Mutating a minibinder against carbon monoxide dehydrogenase

The target was carbon monoxide dehydrogenase from an Acidobacteriota bacterium.

Target sequence: MLVNLTHTLTLATTQQDAWNLLRDTKRLAALIPSVESVTPVDVEKHVARIVERVGPFRLSLKLEVKIVQAVEPSLLQAELSGADSHGQNRLSGTICAELKKASSAGTLLSMDSRVEVTGTLATLGAAPIRRRANELFAQFAERLQGQFSPAGKESSS

Starting minibinder sequence: MIELTEEELEELANYARFARLMMEQYKEENGDDDDDGEFERLFIAFLLYLIFDFLDSVRKRRQ

Structure prediction before any mutation:
């Protein structure tokens, strides 16, 4: 089952500063909801442990994330693949992030994601999975924008 | 205001299929005896969670 996602957001920072954050794997991972840990396994390759609750159940996924193209300071492309601990669910796909200078002192981040989902999760269909992904992205976007803004501390929870 | 389209009814059917598969997996990991109705209570709680998630999805889509 294929899930396509497109998101844009404006960052109150320079293109180079946004790029430096996207390349800082530990800092970036701390902004992503549901990511429990990230471990480097090679130069451009990391394993992320994702934990998501579905009612009374917890789904634990290990995703291998590999950077396959990096054109500083504008384009970052990653491939991801992985499965849960029992092999009942699998994810694979690509994420493409593009940075462009905005008309003011900001930077536009565009993200395009293409994810194939197989196994038990796929029986839900694309809509509930897309909805949850959009919720996670909204939280990530708020946290990412907060990295460059001195905004109030309670608004990011 | 909860009149479901054909597409939304199909999504609800997918939720039911998902719930059945998850409970089948739960049985395989924990045994399939239901001596005191524990399995049924877990299944009902899971169905309620999924129904609320589905209805919330429909509500947000229509805003």
């Amino acid at each position: 089952m294929l899930v396509n996602l497109t998101h844009t957001l404006t960052l109150a920072t320079t293109q180079q500063d946004a790029w430096n954050l996207l390349r800082d794997t530990k800092r970036l991972a701390a902004l992503i909801p549901s990511v429990e840990s990230v471990t480097p396994v090679d130069v451009e390759k990391h394993v992320a442990r994702i934990v998501e609750r579905v009612g009374p159940f917890r789904l634990s996924l290990k995703l291998e994330v590999k950077i396959v193209q990096a054109v500083e300071p504008s384009l970052l492309q990653a491939e991801l693949s992985g499965a849960d601990s029992h092999g009942q669910n699998r994810l694979s796909g690509t994420i493409c992030a593009e940075l462009k200078k905005a008309s003011s002192a900001g930077t536009l981040l565009s993200m395009d994601s293409r994810v194939e989902v197989t196994g038990t999760l796929a029986t839900l269909g694309a809509a509930p999975i897309r909805r949850r992904a959009n919720e996670l992205f909204a939280q990530f976007a708020e946290r990412l924008q907060g990295q460059f803004s001195p905004a109030g501390k309670e608004s990011s929870s | 205001m909860i009149e479901l389209t054909e597409e939304e009814l199909e999504e609800l059917a997918n939720y039911a299929r998902f719930a059945r598969l998850m409970m089948e997996q739960y049985k395989e990991e924990n045994g399939d005896d239901d001596d005191d109705g524990e399995f049924e209570r877990l299944f009902i709680a899971f169905l309620l969670y999924l129904i609320f998630d589905f209805l919330d999805s429909v509500r947000k889509r229509r805003q």

All structures and binding effects described here were predicted by computation, and none was measured in an experiment.

The first mutant carried F46→L in the binder's second helix. The starting design could not be placed reliably on the target, so the phenylalanine's contacts were unknown. With the mutation adopted, the target was predicted to be held more tightly, and this mutant became the incumbent, the best design so far and the base for further mutations. L46 settled against target V54, P56 and F57. A smaller, more flexible leucine probably fitted this hydrophobic patch better than a rigid ring.

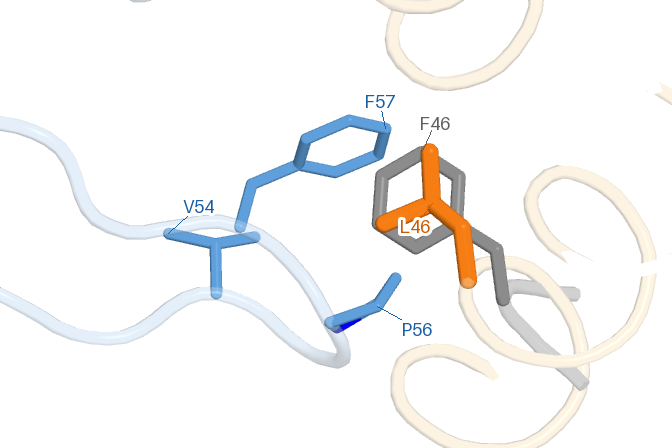
F46→L beside target V54, P56 and F57, with the old side chain in gray, the new one in orange and target residues in blue. The close-ups each come from a single predicted structure, whose polar contacts are dashed; the text counts only contacts that most of the models share.

L21→F, in the first helix, replaced a leucine that rested on target T123. The computed effect on binding was negative, and L21 stayed. The mutant no longer had a dependable bound arrangement, which suggested that the site had little room for an aromatic ring.

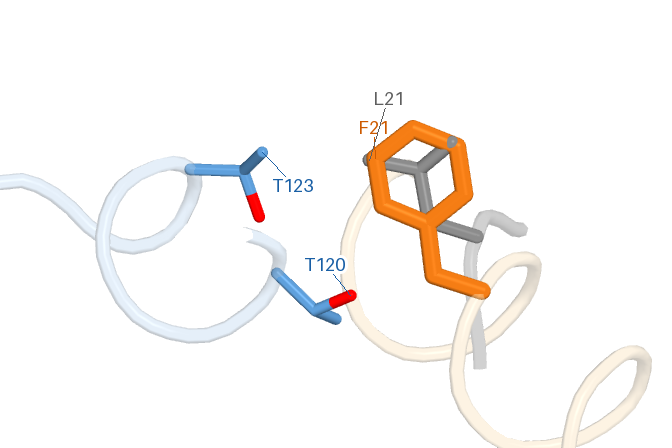
L21→F with target T120 and T123.

Q25→E changed a first-helix glutamine that hydrogen-bonded to target Q88 and T120 and also lay against Q88. Applied to this binder, it was predicted to be neutral for binding and was not kept. E25 touched both residues but hydrogen-bonded only to T120, while binder L42 gained contact with target F57. Glutamate's similar shape probably let it do much the same job.

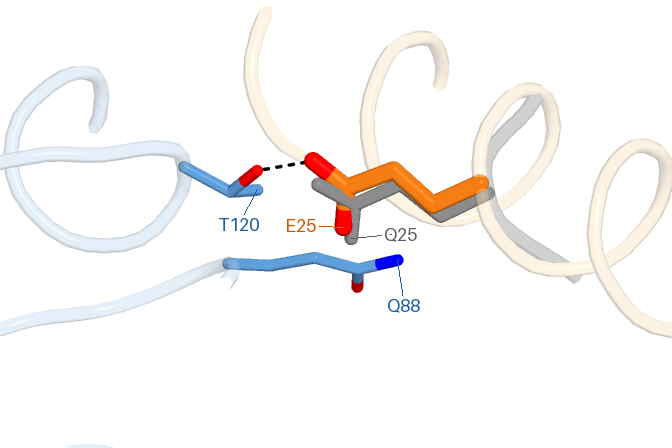
Q25→E with target Q88 and T120.

N14→Q lengthened a first-helix side chain that sat against target L124. The mutant was expected to hold the target more weakly, so N14 remained. No trustworthy placement emerged. Both residues end in an amide, so the extra methylene may have pushed that group out of position.

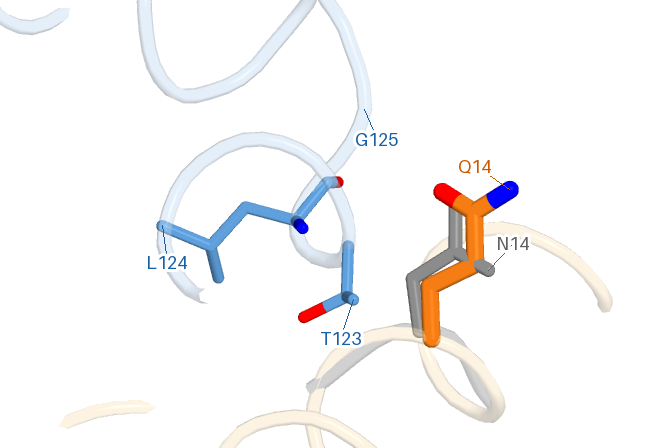
N14→Q with target T123, L124 and G125.

E29→M/L46→I altered both helices. In the first, E29 had touched and hydrogen-bonded to target H86, a loop residue; in the second, L46 had covered target V54, P56 and F57. The pair's modelled effect on binding was negative, and the incumbent stood. The mutant could not be positioned with confidence. Losing a polar partner for H86 or introducing isoleucine's branch near the backbone could have been responsible, but neither was tested alone.

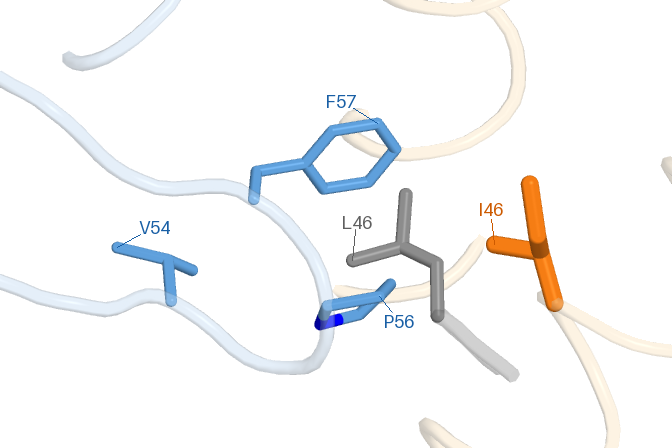
L46→I with target V54, P56 and F57.

E29→Q/F54→L changed the same partner of target H86, along with a second-helix phenylalanine that had no consistent target contact. Together they were predicted to benefit binding, and both entered the incumbent. Q29 still lay against H86, and L54 grazed target R131. Binder L50 also gained contact with target L124, although binder D53 came near the similarly charged target E135. The added hydrophobic packing may have outweighed that repulsion, but neither mutation could be credited separately.

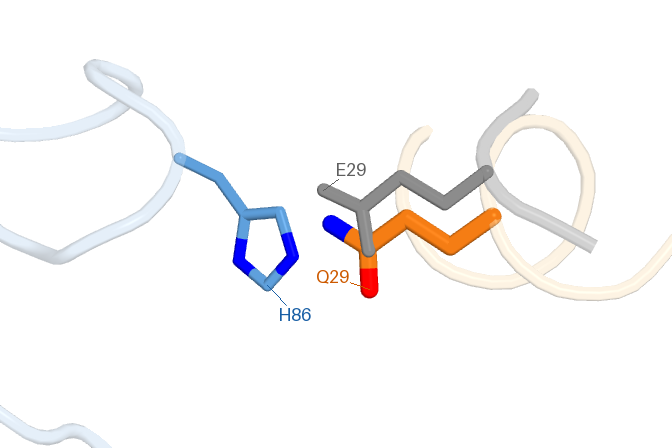
E29→Q with target H86.

S57→A removed the hydroxyl from a second-helix serine that leaned on target R131. With this change the target was expected to be held more tightly, and it was carried forward. A57 kept the contact, and binder R61 no longer sat close to R131. Separating those positive charges may have helped, as may alanine's strong preference for helices.

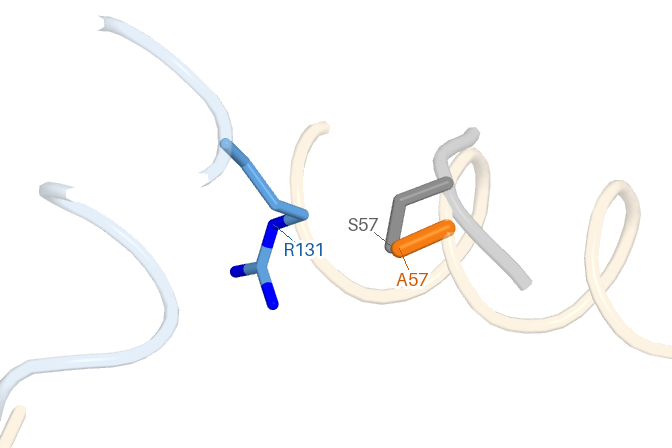
S57→A with target R131.

M1→S changed the binder's first residue, in a loop with no lasting target contact. The predicted effect on binding was negative, so M1 was retained. Serine made no lasting contact either, and binder M22 gained one with target L59. The contacts did not explain the decline.

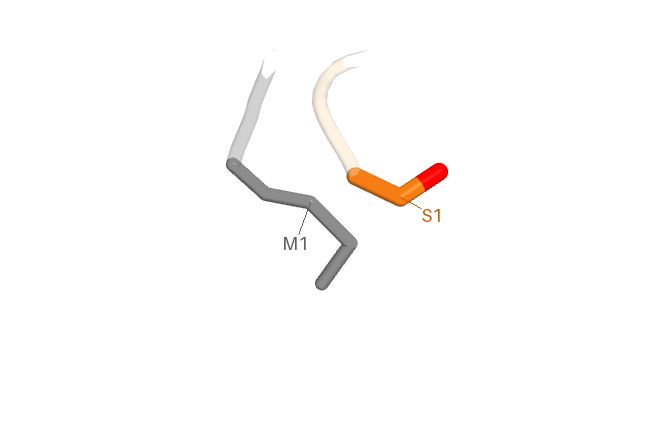
M1→S, with the old binder laid onto the new pose and no target residue close enough to draw.

F52→N put a small polar residue in place of a second-helix phenylalanine that did not steadily engage the target. In this binder it was predicted to be beneficial for binding, and it joined the incumbent. N52 also stayed out of the interface, while binder Q25 lost its hydrogen bond to target Q88. Neither observation accounted for the gain, which may have arisen within the binder itself.

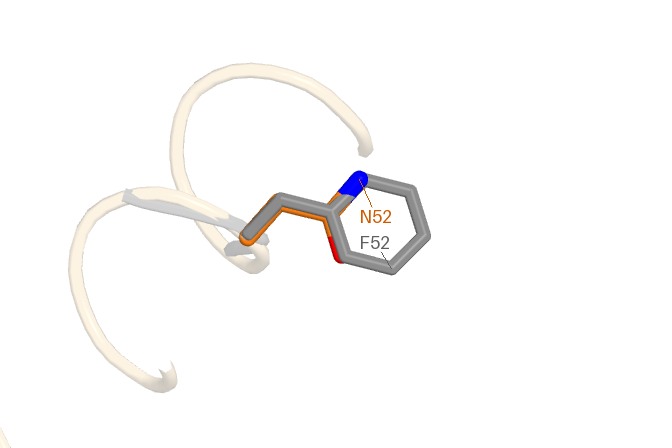
F52→N, with no target residue near enough to draw.

Y15→I/L21→I placed isoleucine at two first-helix positions. Y15 had rested on target L124 and hydrogen-bonded to target R131, and L21 had met target T120 and T123. The mutant was modelled as holding the target more tightly and became the incumbent. I15 only brushed L124, I21 kept both threonine contacts, and binder E11 lost contact with target A127. Since contacts were mainly lost, they offered no clear reason, and the two mutations' shares remained unknown. Position 21 evidently accommodated a compact aliphatic side chain, whereas a ring had fared poorly.

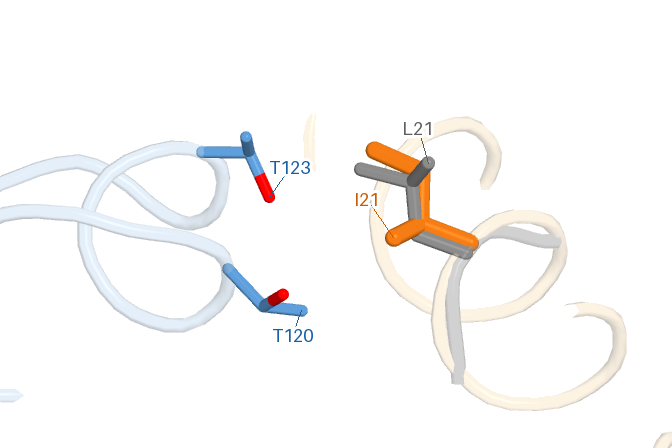
L21→I with target T120 and T123.

Q25→E/Y26→H changed neighbors in the first helix. Q25 had touched target Q88 and T120, hydrogen-bonding to the latter, and Y26 had lain against target F57. The computed effect on binding was negative, and neither was kept. E25 and H26 preserved those contacts. Because Q25→E had earlier been neutral, suspicion fell on histidine, whose smaller, more polar ring probably made a poorer partner for F57.

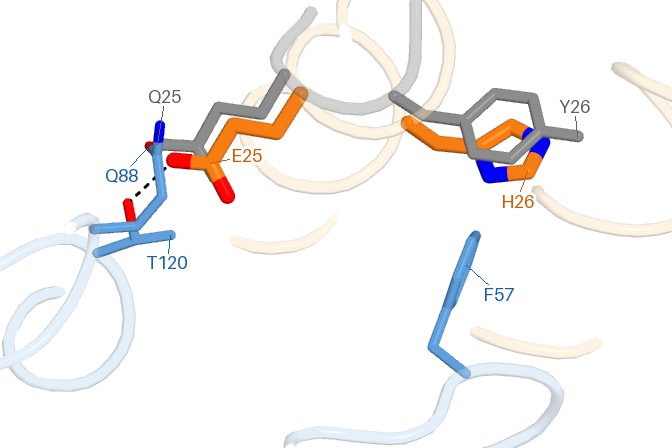
Q25→E/Y26→H with target F57, Q88 and T120.

L46→T replaced the second-helix leucine seated on target V54, P56 and F57. Applied to the incumbent, it was predicted to be detrimental to binding and was dropped. T46 lost V54 and made only glancing contact with P56 and F57. Threonine was probably too short and too polar to cover this patch.

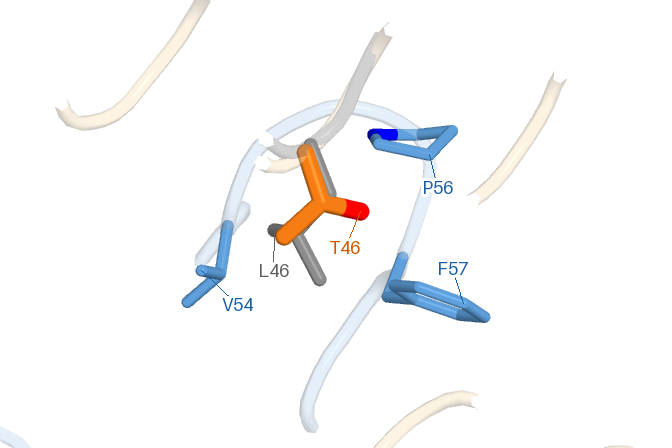
L46→T with target V54, P56 and F57.

I2→L/Q25→E changed a loop residue with no regular target contact and the glutamine that met target Q88 and T120. With both adopted, the target was expected to be held about as tightly as before, so the incumbent stayed. L2 remained outside the interface, and E25 kept both contacts and the hydrogen bond to T120, which probably explained the tie.

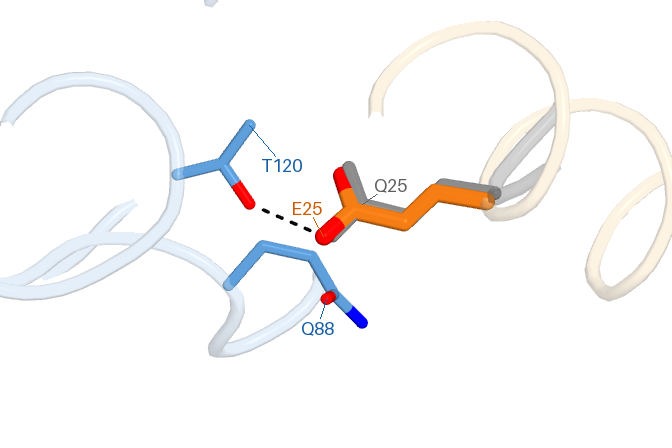
Q25→E with target Q88 and T120.

Q25→E was then tried alone on this incumbent, again replacing the glutamine beside target Q88 and T120. Its modelled effect on binding was neutral, and Q25 was retained. Glutamate reproduced the contacts, including the hydrogen bond. An amide and a carboxylate can both accept such a bond, so the charge seemed to matter little.

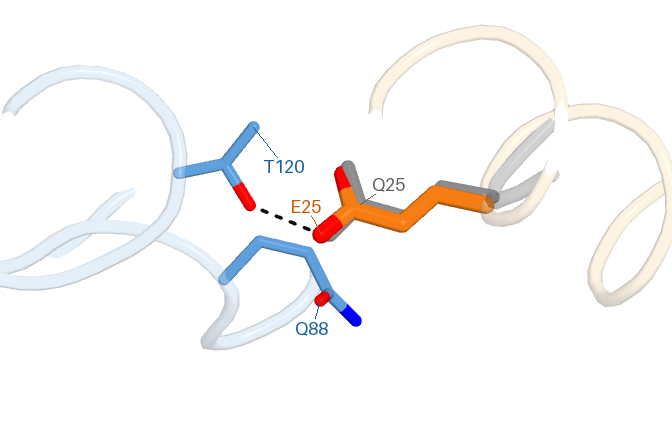
Q25→E beside target Q88 and T120.

I2→L was also tried alone, at the loop position that lacked a steady target partner. It was predicted to be neutral for binding and was not taken up. Leucine found no partner either, as might be expected from exchanging isomers outside the interface.

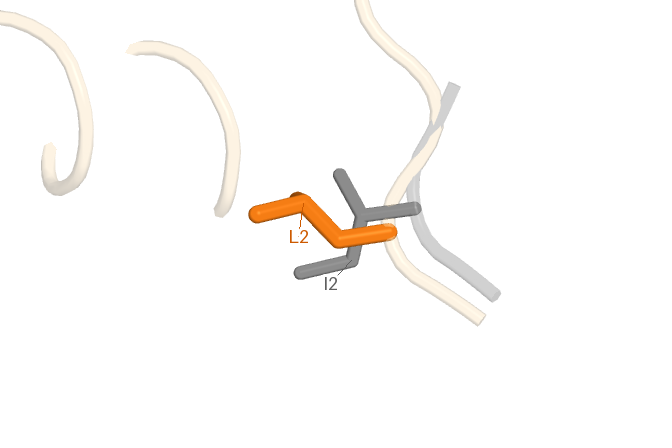
I2→L, with no target residue close enough to draw.

L9→R/Q25→E introduced two charges into the first helix. L9 had no persistent target contact, while Q25 met target Q88 and T120. The mutant was computed to hold the target about equally tightly, leaving the incumbent in place. R9 did not engage the target and E25 kept the glutamine's contacts, so the interface was probably little disturbed.

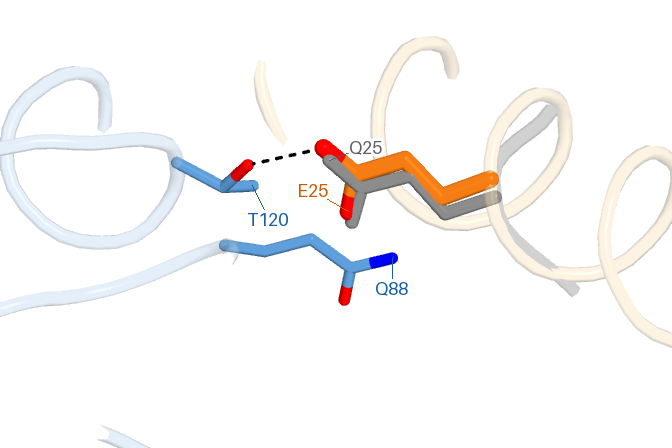
Q25→E with target Q88 and T120.

L42→A/L46→A shortened two second-helix leucines. Both had pressed on target P56 and F57, and L46 also on target V54. The predicted effect on binding was strongly negative, and both leucines stayed. A42 still reached P56 and F57, and A46 reached V54 and F57. Binder F39 and L50 gained contacts with target F57 and V54, respectively, but binder F18 lost target V54 and L121, and binder Q25 lost target Q88. The binder apparently shifted to fill the vacated space, loosening the fit of its first helix. The separate cost of L42→A was not established.

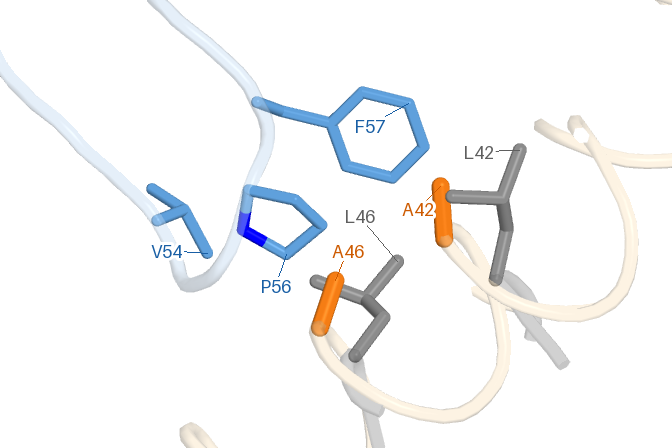
L42→A/L46→A with target V54, P56 and F57.

A13→R replaced a first-helix alanine that had no stable contact with the target. Applied to this binder, it was predicted to be neutral for binding and was not kept. R13 made no stable contact either, and its long side chain probably extended into solvent.

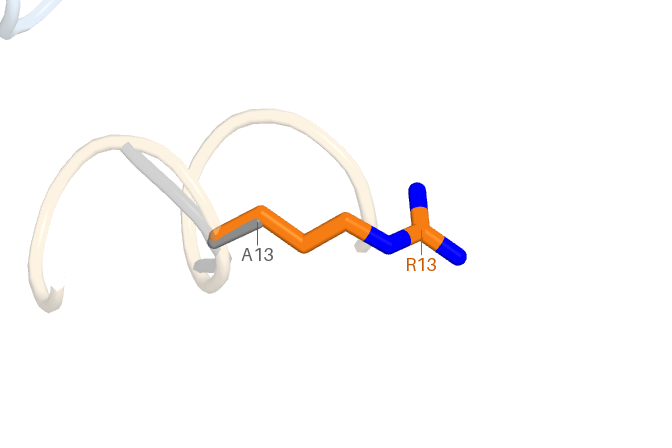
A13→R, with no target residue near enough to draw.

The best design overall carried Y15→I/L21→I/E29→Q/F46→L/F52→N/F54→L/S57→A. It was predicted to bind far better than the starting design, and its interface was modelled with confidence.

Final minibinder sequence: MIELTEEELEELANIARFARIMMEQYKEQNGDDDDDGEFERLFIALLLYLINDLLDAVRKRRQ

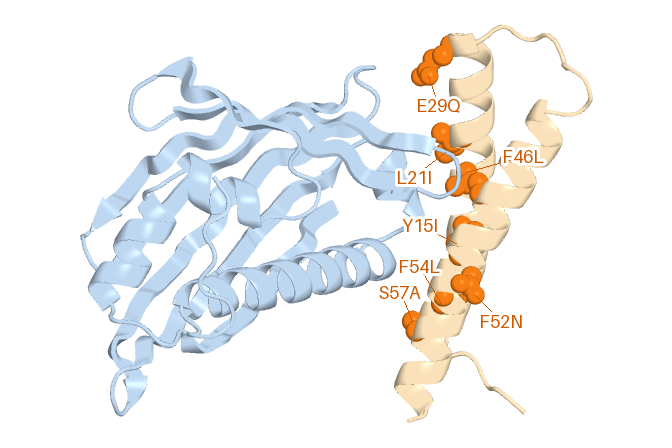
The whole final complex, with the target in pale blue, the binder in pale orange and side chains that differ from the start as orange spheres.

Above all, the predictions favored well-fitted hydrophobic cover for target V54, P56 and F57. Leucine was the best residue tried at binder position 46, surrounded by binder F18, M22, M23, Y26, L42, A45 and Y49. A second patch, target T120, L121, T123 and L124, was met by binder N14, F18, I21, M22 and L50. There the predictions favored an aliphatic residue at 21 and the short amide of N14, which hydrogen-bonded to the backbone of target L124.

Polar residues completed the modelled interface. Binder position 25 took either glutamine or glutamate for its hydrogen bond to target T120, and binder Q29 touched target H86 and hydrogen-bonded to target Q88. Target R131 formed salt bridges with binder E11 and D53, neither of which was mutated, and lay against binder position 57, where alanine was preferred to serine.

The predictions disfavored phenylalanine at binder positions 21 and 46, threonine at 46, glutamine at 14, serine at 1 and probably histidine at 26. The largest predicted loss came from trimming both L42 and L46 to alanine, even though both alanines still touched the target.